The site on this thioredoxin family protein from Bacillaceae posed a problem of mixed chemistry. Exposed tryptophan, proline and aliphatic side chains lay among polar groups, mostly on loops, so a binder had to cover greasy patches without stranding their hydrogen-bonding neighbours. The starting design was an 80-residue minibinder with three helices. All structures and effects on binding described here were computed, and none was measured.

Target sequence: MEEVSEKQLHAVLQRDQAVMIYFYTPWCGTCKIAEKMILAAEELSAAPSAYKGNVNLMPEIVQQLKIQSVPCVKIFKEGDCKETIYAFGSIESFINNLKPYIK

Starting binder: MSEEEEEEEIEREITALEVRAAELLARLSKRTRERMIRFFMRESARIMRSKDLREYLRFLQDYARAIRRLVEAEEEARRQ

Structure prediction before any mutation:
């Protein structure tokens, strides 16, 4: 999963296709579980491209997007945040959240 | 409490402090925020080599406290 900085995030968000941005921190154990779910969703479906961002290095993004905790997935399409996911239940429930954005 | 349960609790406290520190950093001037992030990058890289969760937690506690004090000082200066 590709890492993005705050500057790189703006470029990623300008793309026409839906993208997932996964917000994490390096020592977060539940983040590691969420990352595995995102990768599995990419294998099992035509999920949007996933990128990751370390919130320690992204204070403006944390403020602007009102990120309350990690792990956090936000789905963007054409620069607009369409979905925010904090609860990573089953792989099936996660894929269901992605269905509107699967091509 | 098992060792695994203790580590999970420390990791949760670390994560909460990381999100809180980012929230506080966003309240600083751009120049001060950038200096604090560069400081964070240097110190966290040193600590991650040792893989010492408790050292990282202590660092984050000090880091968040320092940021909070800087936010208070900058906001006080703006009111005057």
């Amino acid at each position: 999963m590709e890492e993005v900085s705050e500057k790189q995030l703006h470029a990623v968000l300008q793309r026409d296709q839906a993208v997932m941005i996964y917000f994490y921190t390096p020592w977060c154990g539940t983040c590691k579980i969420a990352e595995k779910m995102i990768l599995a969703a990419e294998e099992l479906s035509a999920a949007p491209s996933a990128y990751k961002g370390n919130v320690n290095l992204m204070p403006e993004i944390v403020q602007q997007l009102k990120i309350q905790s990690v792990p956090c997935v936000k789905i963007f399409k054409e620069g607009d945040c369409k979905e925010t996911i904090y609860a990573f239940g089953s792989i099936e429930s996660f894929i269901n959240n992605l269905k509107p954005y699967i091509k | 409490m098992s060792e695994e349960e203790e580590e999970e609790e420390i990791e949760r406290e670390i994560t909460a402090l990381e999100v809180r520190a980012a929230e506080l950093l966003a309240r600083l001037s751009k120049r001060t925020r950038e200096r604090m992030i560069r400081f964070f990058m240097r110190e966290s890289a040193r600590i991650m080599r040792s893989k010492d969760l408790r050292e990282y937690l202590r660092f984050l506690q000090d880091y968040a406290r320092a940021i909070r004090r800087l936010v208070e000082a900058e906001e006080e200066a703006r009111r005057q």

## Mutant 1: E23V/F40T/D52Y

According to the prediction, E23V/F40T/D52Y made the binder far worse at holding the target, with no reliable bound arrangement. In the starting design, Phe40 on helix 2 had rested against target Asn56 and Leu57, whereas Glu23 and Asp52 only grazed the target. Losing that ring was the likeliest cause, since threonine covers much less surface.

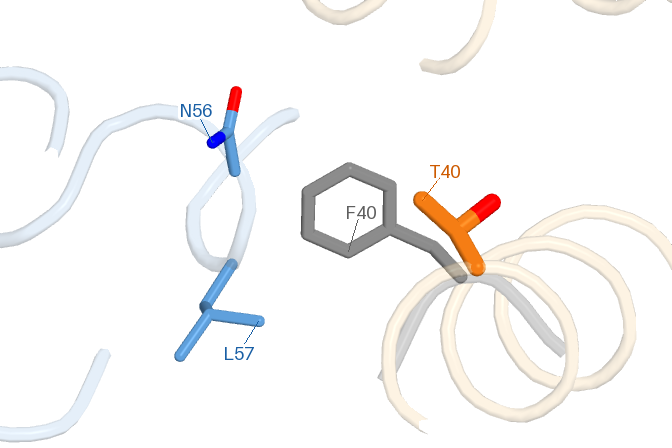
F40T beside target Asn56 and Leu57, with the old side chain gray, the new one orange and target residues blue. In every panel, a dashed line is a polar contact in that particular model; the text goes by what most predictions agree on, which may be fewer bonds.

## Mutant 2: V19F/M48Y/L53I

V19F/M48Y/L53I was expected to strengthen binding. On helix 1, Val19 had reached only target Ser69, while Phe19 also lay against Val55, Val62, Ile67, Gln68 and Val70. Binder Tyr48 and Ile53 kept their predecessors' contacts around target Trp27, and binder Tyr56 gained a hydrogen bond to target Asn56. Filling a largely hydrophobic hollow with a ring plausibly helped, although no change was tested alone. This mutant became the current lead, carrying all three changes forward.

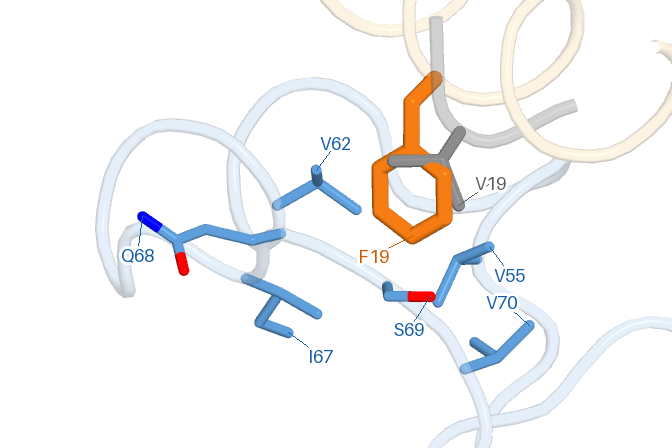
V19F with target Val55, Val62, Ile67, Gln68, Ser69 and Val70.

## Mutant 3: T15A/I53G/Y56R

The T15A/I53G/Y56R variant was predicted to bind far worse than the current lead and could not be placed with confidence. Binder Ile53 and Tyr56, both on helix 3, had covered target Trp27, while Thr15 hardly met the target. Glycine and arginine probably left the indole poorly covered, and glycine may also have loosened the helix.

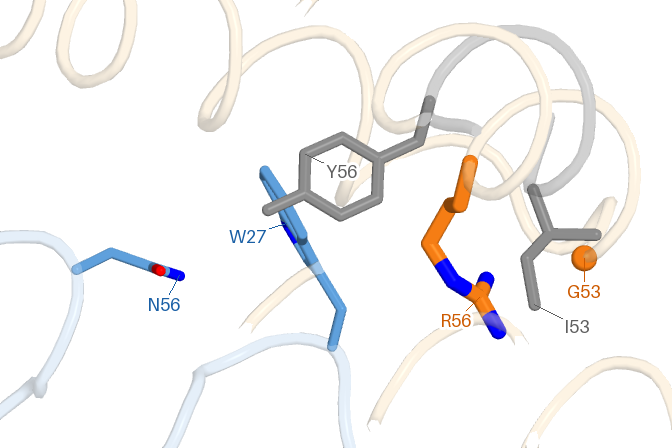
Y56R and I53G near target Trp27 and Asn56.

## Mutant 4: E18W/F19M/A22F/Y48I

With E18W/F19M/A22F/Y48I, computed affinity fell steeply and no dependable complex emerged. Binder Glu18 had hydrogen-bonded to target Thr25 and Asn56, a role that tryptophan's bulky ring seemed ill suited to inherit. The other changes disturbed the hollow, the contact with target Pro59 and the cover over Trp27, so the cause remained unresolved.

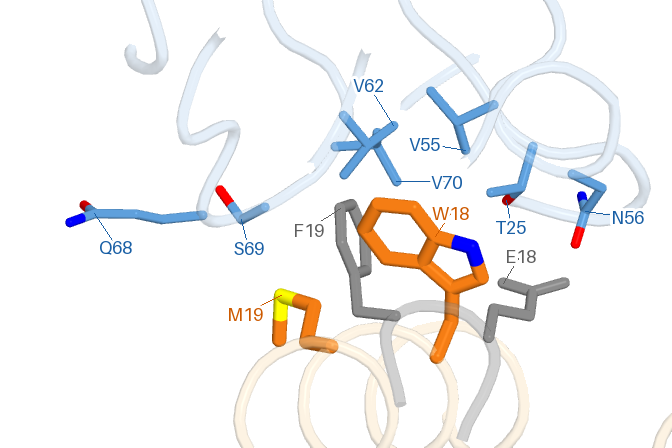
E18W and F19M among target Thr25, Val55, Asn56, Val62 and Gln68 to Val70.

## Mutant 5: E18Y/E23M/R33K

Our model suggested that E18Y/E23M/R33K severely hindered recognition of the target, leaving the binder's position uncertain. Binder Glu23 had touched target Gln63, and Arg33 had formed a salt bridge with target Glu60. Because lysine kept the positive charge, suspicion fell more on replacing the Glu18 carboxylate.

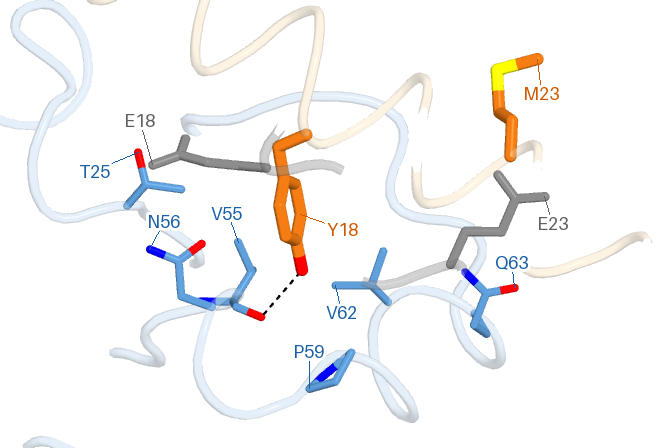
E18Y and E23M near target Thr25, Val55, Asn56, Pro59, Val62 and Gln63.

## Mutant 6: E18T/F19M/Y56I

The prediction had E18T/F19M/Y56I holding the target far less well, without a trustworthy pose. Binder Glu18 and Tyr56 had both hydrogen-bonded to target Asn56. Threonine was probably too short to substitute, and isoleucine has no polar group to offer. Methionine also removed the ring from the hollow.

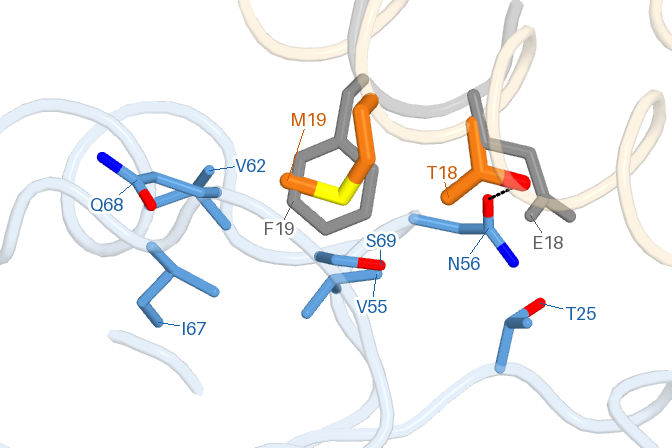
F19M and E18T near target Thr25, Val55, Asn56, Val62 and Ile67 to Ser69.

## Mutant 7: E18D/A22W/F40T/Y56F

E18D/A22W/F40T/Y56F was expected to weaken binding greatly, and no convincing complex formed. Binder residues 18, 40 and 56 had all met target Asn56, and they now lost reach, a ring and a hydroxyl, respectively. Tryptophan may also have crowded the space where Ala22 had met target Pro59 and Val62.

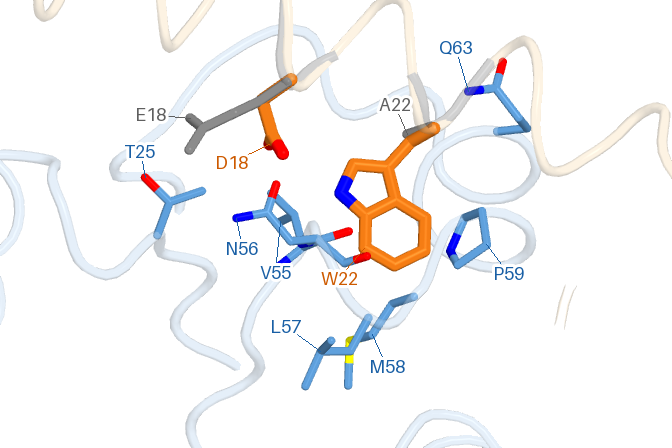
E18D and A22W laid onto the earlier design's pose, near target Thr25, Val55 to Pro59 and Gln63.

## Mutant 8: A22N/M41I/I47N

The A22N/M41I/I47N variant bound far worse in the model. Binder Asn22 kept alanine's contacts and added a hydrogen bond to the backbone of target Val55, Ile41 still met target Leu57, and position 47 remained peripheral. Binder Tyr56 lost its bond to target Asn56. Burying a polar amide may have been costly, but these modest shifts did not explain so large a drop.

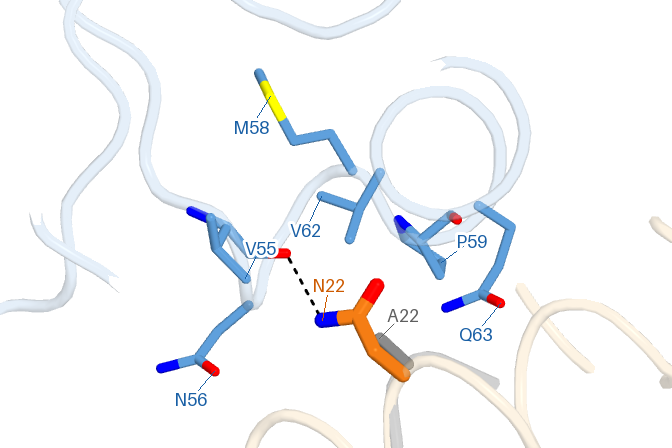
A22N among target Val55, Asn56, Met58, Pro59, Val62 and Gln63.

## Mutant 9: E18D/R33Q/F40N/Y48H

Where E18D/R33Q/F40N/Y48H was made, predicted affinity dropped sharply and the binder found no well-defined position. Glutamine removed the charge that had paired with target Glu60, while asparagine and histidine offered less hydrophobic surface to target Leu57 and Trp27. Aspartate kept the charge of binder Glu18 but shortened its reach. Any of these could have contributed.

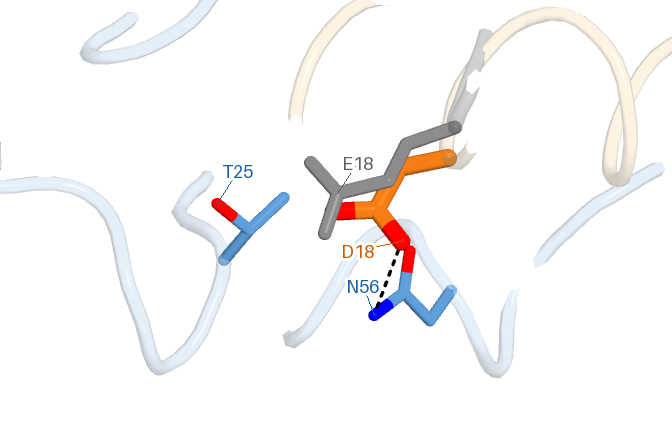
E18D beside target Thr25 and Asn56.

## Mutant 10: A26G/I47F/Y56F

Our model indicated that A26G/I47F/Y56F badly impaired recognition. Binder Phe56 still lay on target Trp27 but lacked the hydroxyl for bonding to Asn56. Binder Gly26 only brushed target Pro59, Ala22 lost target Val62, and the larger Phe47 gained nothing. Thinner packing along helix 1 and the missing bond probably both mattered.

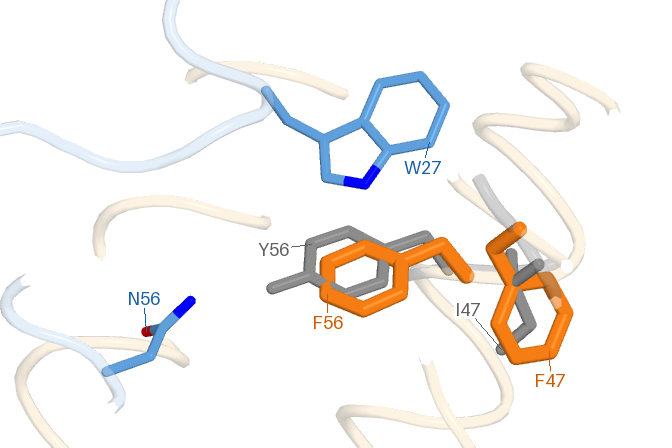
Y56F and I47F near target Trp27 and Asn56.

## Mutant 11: F19Y/E23N/M41F/Y56I

By the prediction, F19Y/E23N/M41F/Y56I left the binder much worse at holding the target, with no credible pose. Tyrosine may have pushed a hydroxyl into the hydrophobic hollow that Phe19 had filled, and Ile56 could not hydrogen-bond to target Asn56. Contacts with target Gln63 and Leu57 were also at stake, through binder positions 23 and 41.

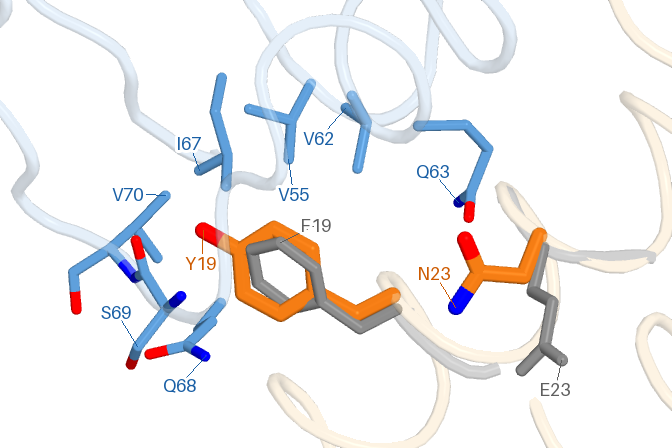
F19Y and E23N laid onto the earlier design's pose, near target Val55, Val62, Gln63 and Ile67 to Val70.

## Mutant 12: F19M/A26V/Y48E

F19M/A26V/Y48E was expected to leave binding about unchanged. Binder Met19 retained only target Ile67, Gln68 and Ser69, Glu48 scarcely reached target Trp27, and Tyr56 lost its hydrogen bond. Binder Val26, however, extended alanine's contact with target Pro59 to Glu60 and Gln63, perhaps offsetting those losses. The current lead stayed in place.

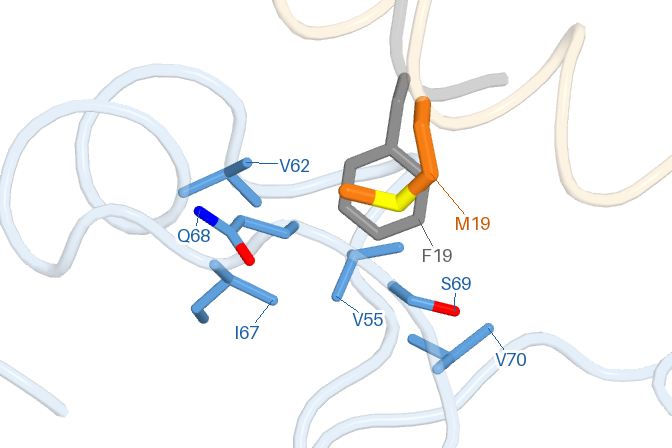
F19M with target Val55, Val62 and Ile67 to Val70.

## Mutant 13: A22F/D52E/Y56V

The A22F/D52E/Y56V variant was computed to bind far worse. Binder Phe22 added contacts with target Val55 and Asn56, but Phe19 lost Val55, and Ala26 and Arg33 lost target Pro59, as if the ring had displaced its neighbours. Binder Val56 kept Trp27 without bonding to Asn56, and Glu52 made no lasting contact. New interactions from binder Ile14 and Tyr48 evidently did not compensate.

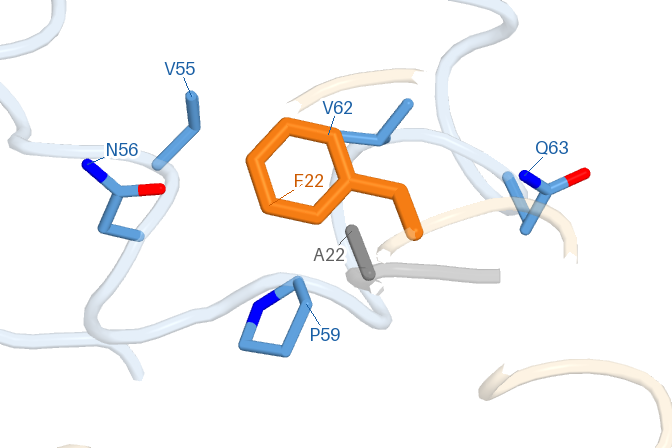
A22F among target Val55, Asn56, Pro59, Val62 and Gln63.

## Mutant 14: E11A/E18I/L25A/R33Q

With E11A/E18I/L25A/R33Q, modelled affinity plunged and the binding mode became uncertain. Binder Glu11 had made no persistent contact. The other changes removed the carboxylate bonded to target Thr25 and Asn56, trimmed a leucine resting on Pro59 and neutralised the partner of Glu60, probably weakening several anchors together.

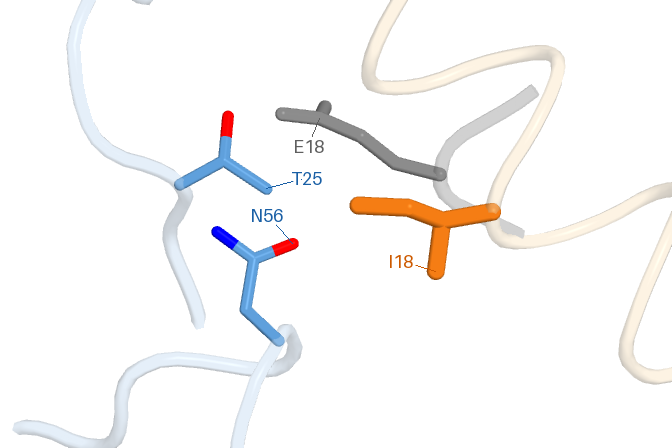
E18I beside target Thr25 and Asn56.

## Mutant 15: F19N/A22L/L25Q

Our model suggested that F19N/A22L/L25Q greatly hindered recognition, and it gave no reliable placement. Binder Phe19 had filled the hollow, while Ala22 and Leu25 had lain against target Pro59. The amides introduced at 19 and 25 were probably poor partners for these nonpolar surfaces.

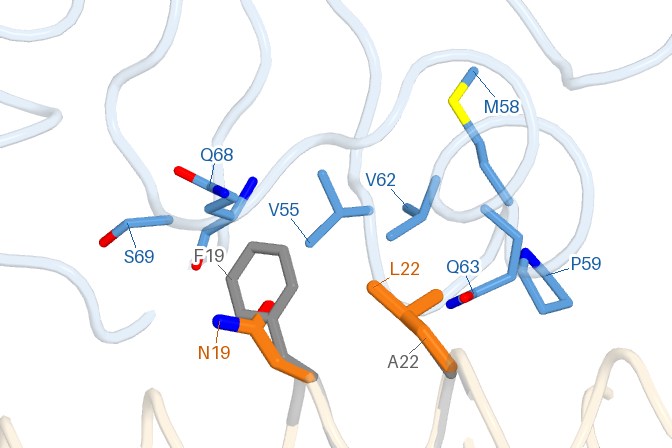
F19N and A22L laid onto the earlier design's pose, near target Val55, Met58, Pro59, Val62, Gln63, Gln68 and Ser69.

## Mutant 16: I10L/A26V/I37L/M41E

According to the prediction, I10L/A26V/I37L/M41E made the binder better at holding the target. Binder Val26 again spanned target Pro59, Glu60 and Gln63, this time with Phe19 and Tyr48 intact. Binder Leu37 kept Pro59 but gave up Leu57, Glu41 still met Leu57, and Leu10 stayed off the interface. Valine's broader packing was the most plausible benefit, though it was never isolated. All four changes passed into the new current lead.

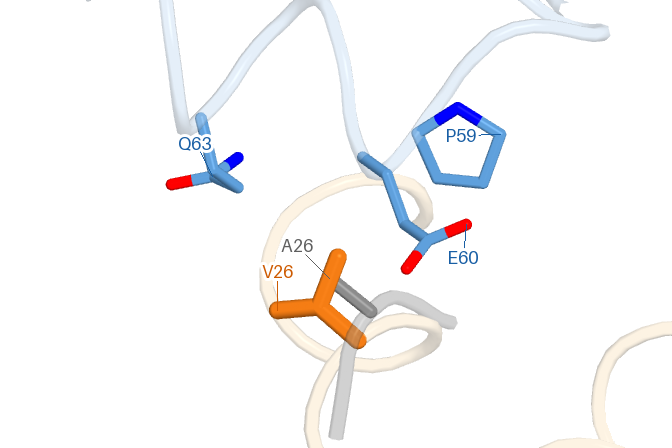
A26V with target Pro59, Glu60 and Gln63.

## Mutant 17: E11R/A22L/D52A

E11R/A22L/D52A was expected to leave binding much as it was. Binder Leu22 reached beyond target Pro59 to Val55, Asn56 and Val62, but Glu18 lost its bond to target Thr25 and Val26 lost Glu60. In the current lead, Glu11 had bonded to the backbone of target Gly29; Arg11 bonded to that of Trp27 instead. Binder position 52 remained marginal. Gains and losses seemed to cancel, and the changes were not kept.

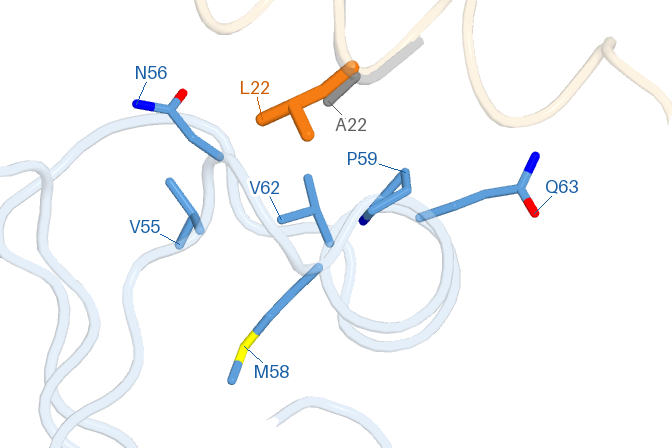
A22L among target Val55, Asn56, Met58, Pro59, Val62 and Gln63.

## Mutant 18: E18K/A22L/D52N

The E18K/A22L/D52N variant was predicted to bind far worse, with no dependable pose. Binder Leu22 and a change at the peripheral position 52 had just been tolerated, which pointed to E18K. Lysine reversed the charge and, unlike glutamate, could not accept hydrogen bonds from target Thr25 and Asn56.

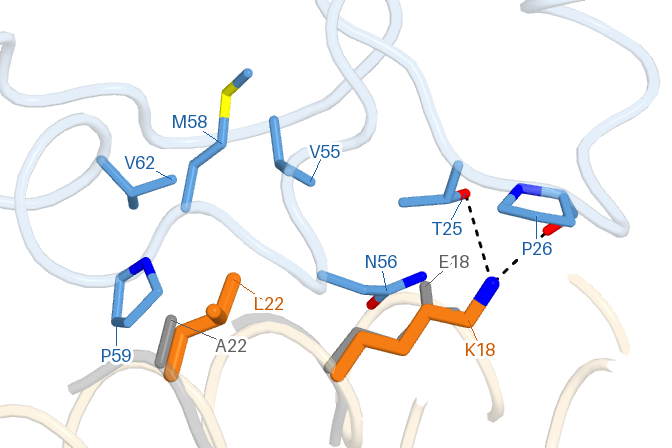
E18K and A22L near target Thr25, Pro26, Val55, Asn56, Met58, Pro59 and Val62.

## Mutant 19: F19D/L37F/F40T/I47K

Where F19D/L37F/F40T/I47K was made, computed affinity fell heavily and no clear complex remained. Aspartate would have put a charge in the hydrophobic hollow, and threonine removed the ring lying on target Asn56 and Leu57. Both looked more damaging than enlarging binder Leu37 beside target Pro59 or replacing the peripheral Ile47.

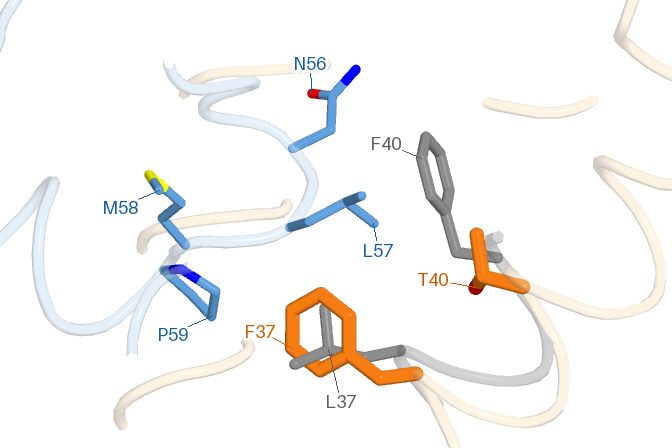
L37F and F40T laid onto the earlier design's pose, near target Asn56, Leu57, Met58 and Pro59.

## What the target wanted

The best design was mutant 16, which carried I10L/V19F/A26V/I37L/M41E/M48Y/L53I. It was predicted to bind far better than the starting design, through a confidently modelled interface.

Final binder: MSEEEEEEELEREITALEFRAAELLVRLSKRTRERMLRFFERESARIYRSKDIREYLRFLQDYARAIRRLVEAEEEARRQ

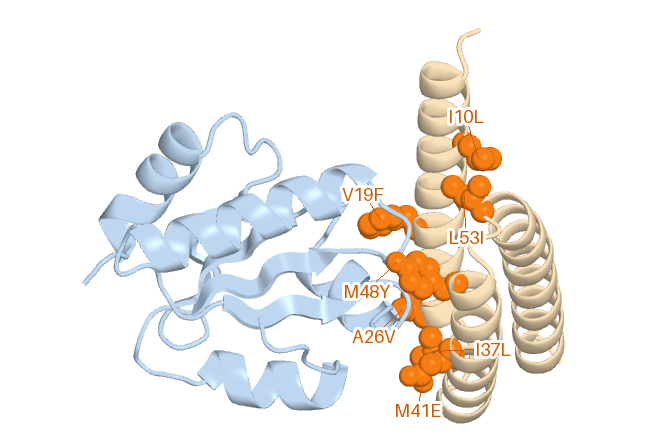
The final complex, with the target pale blue, the binder pale orange and side chains that differ from the start as orange spheres.

Because changes always came in groups, preferences at single positions were inferences. On binder helix 1, the predictions favored glutamate at 18 for hydrogen bonds to target Thr25 and Asn56, and phenylalanine at 19 for the hollow lined by target Val55, Val62, Ile67 and Val70. Methionine at 19 was tolerated in one combination. Target Pro59 suited modest nonpolar side chains: binder Ala22, Leu25, Val26 and Leu37, with leucine also acceptable at 22.

On helices 2 and 3, the predictions favored binder Arg33 opposite target Glu60, Phe40 over target Asn56 and Leu57, and Tyr48, Ile53 and Tyr56 around target Trp27, with Tyr56 also bonding to Asn56.

Every mutant that replaced binder Glu18, Arg33, Phe40 or Tyr56 fared far worse in the predictions, as did those with a polar residue at 19 or an aromatic one at 22. The predictions favored avoiding those changes, and adding bulk only where it left neighbouring contacts intact.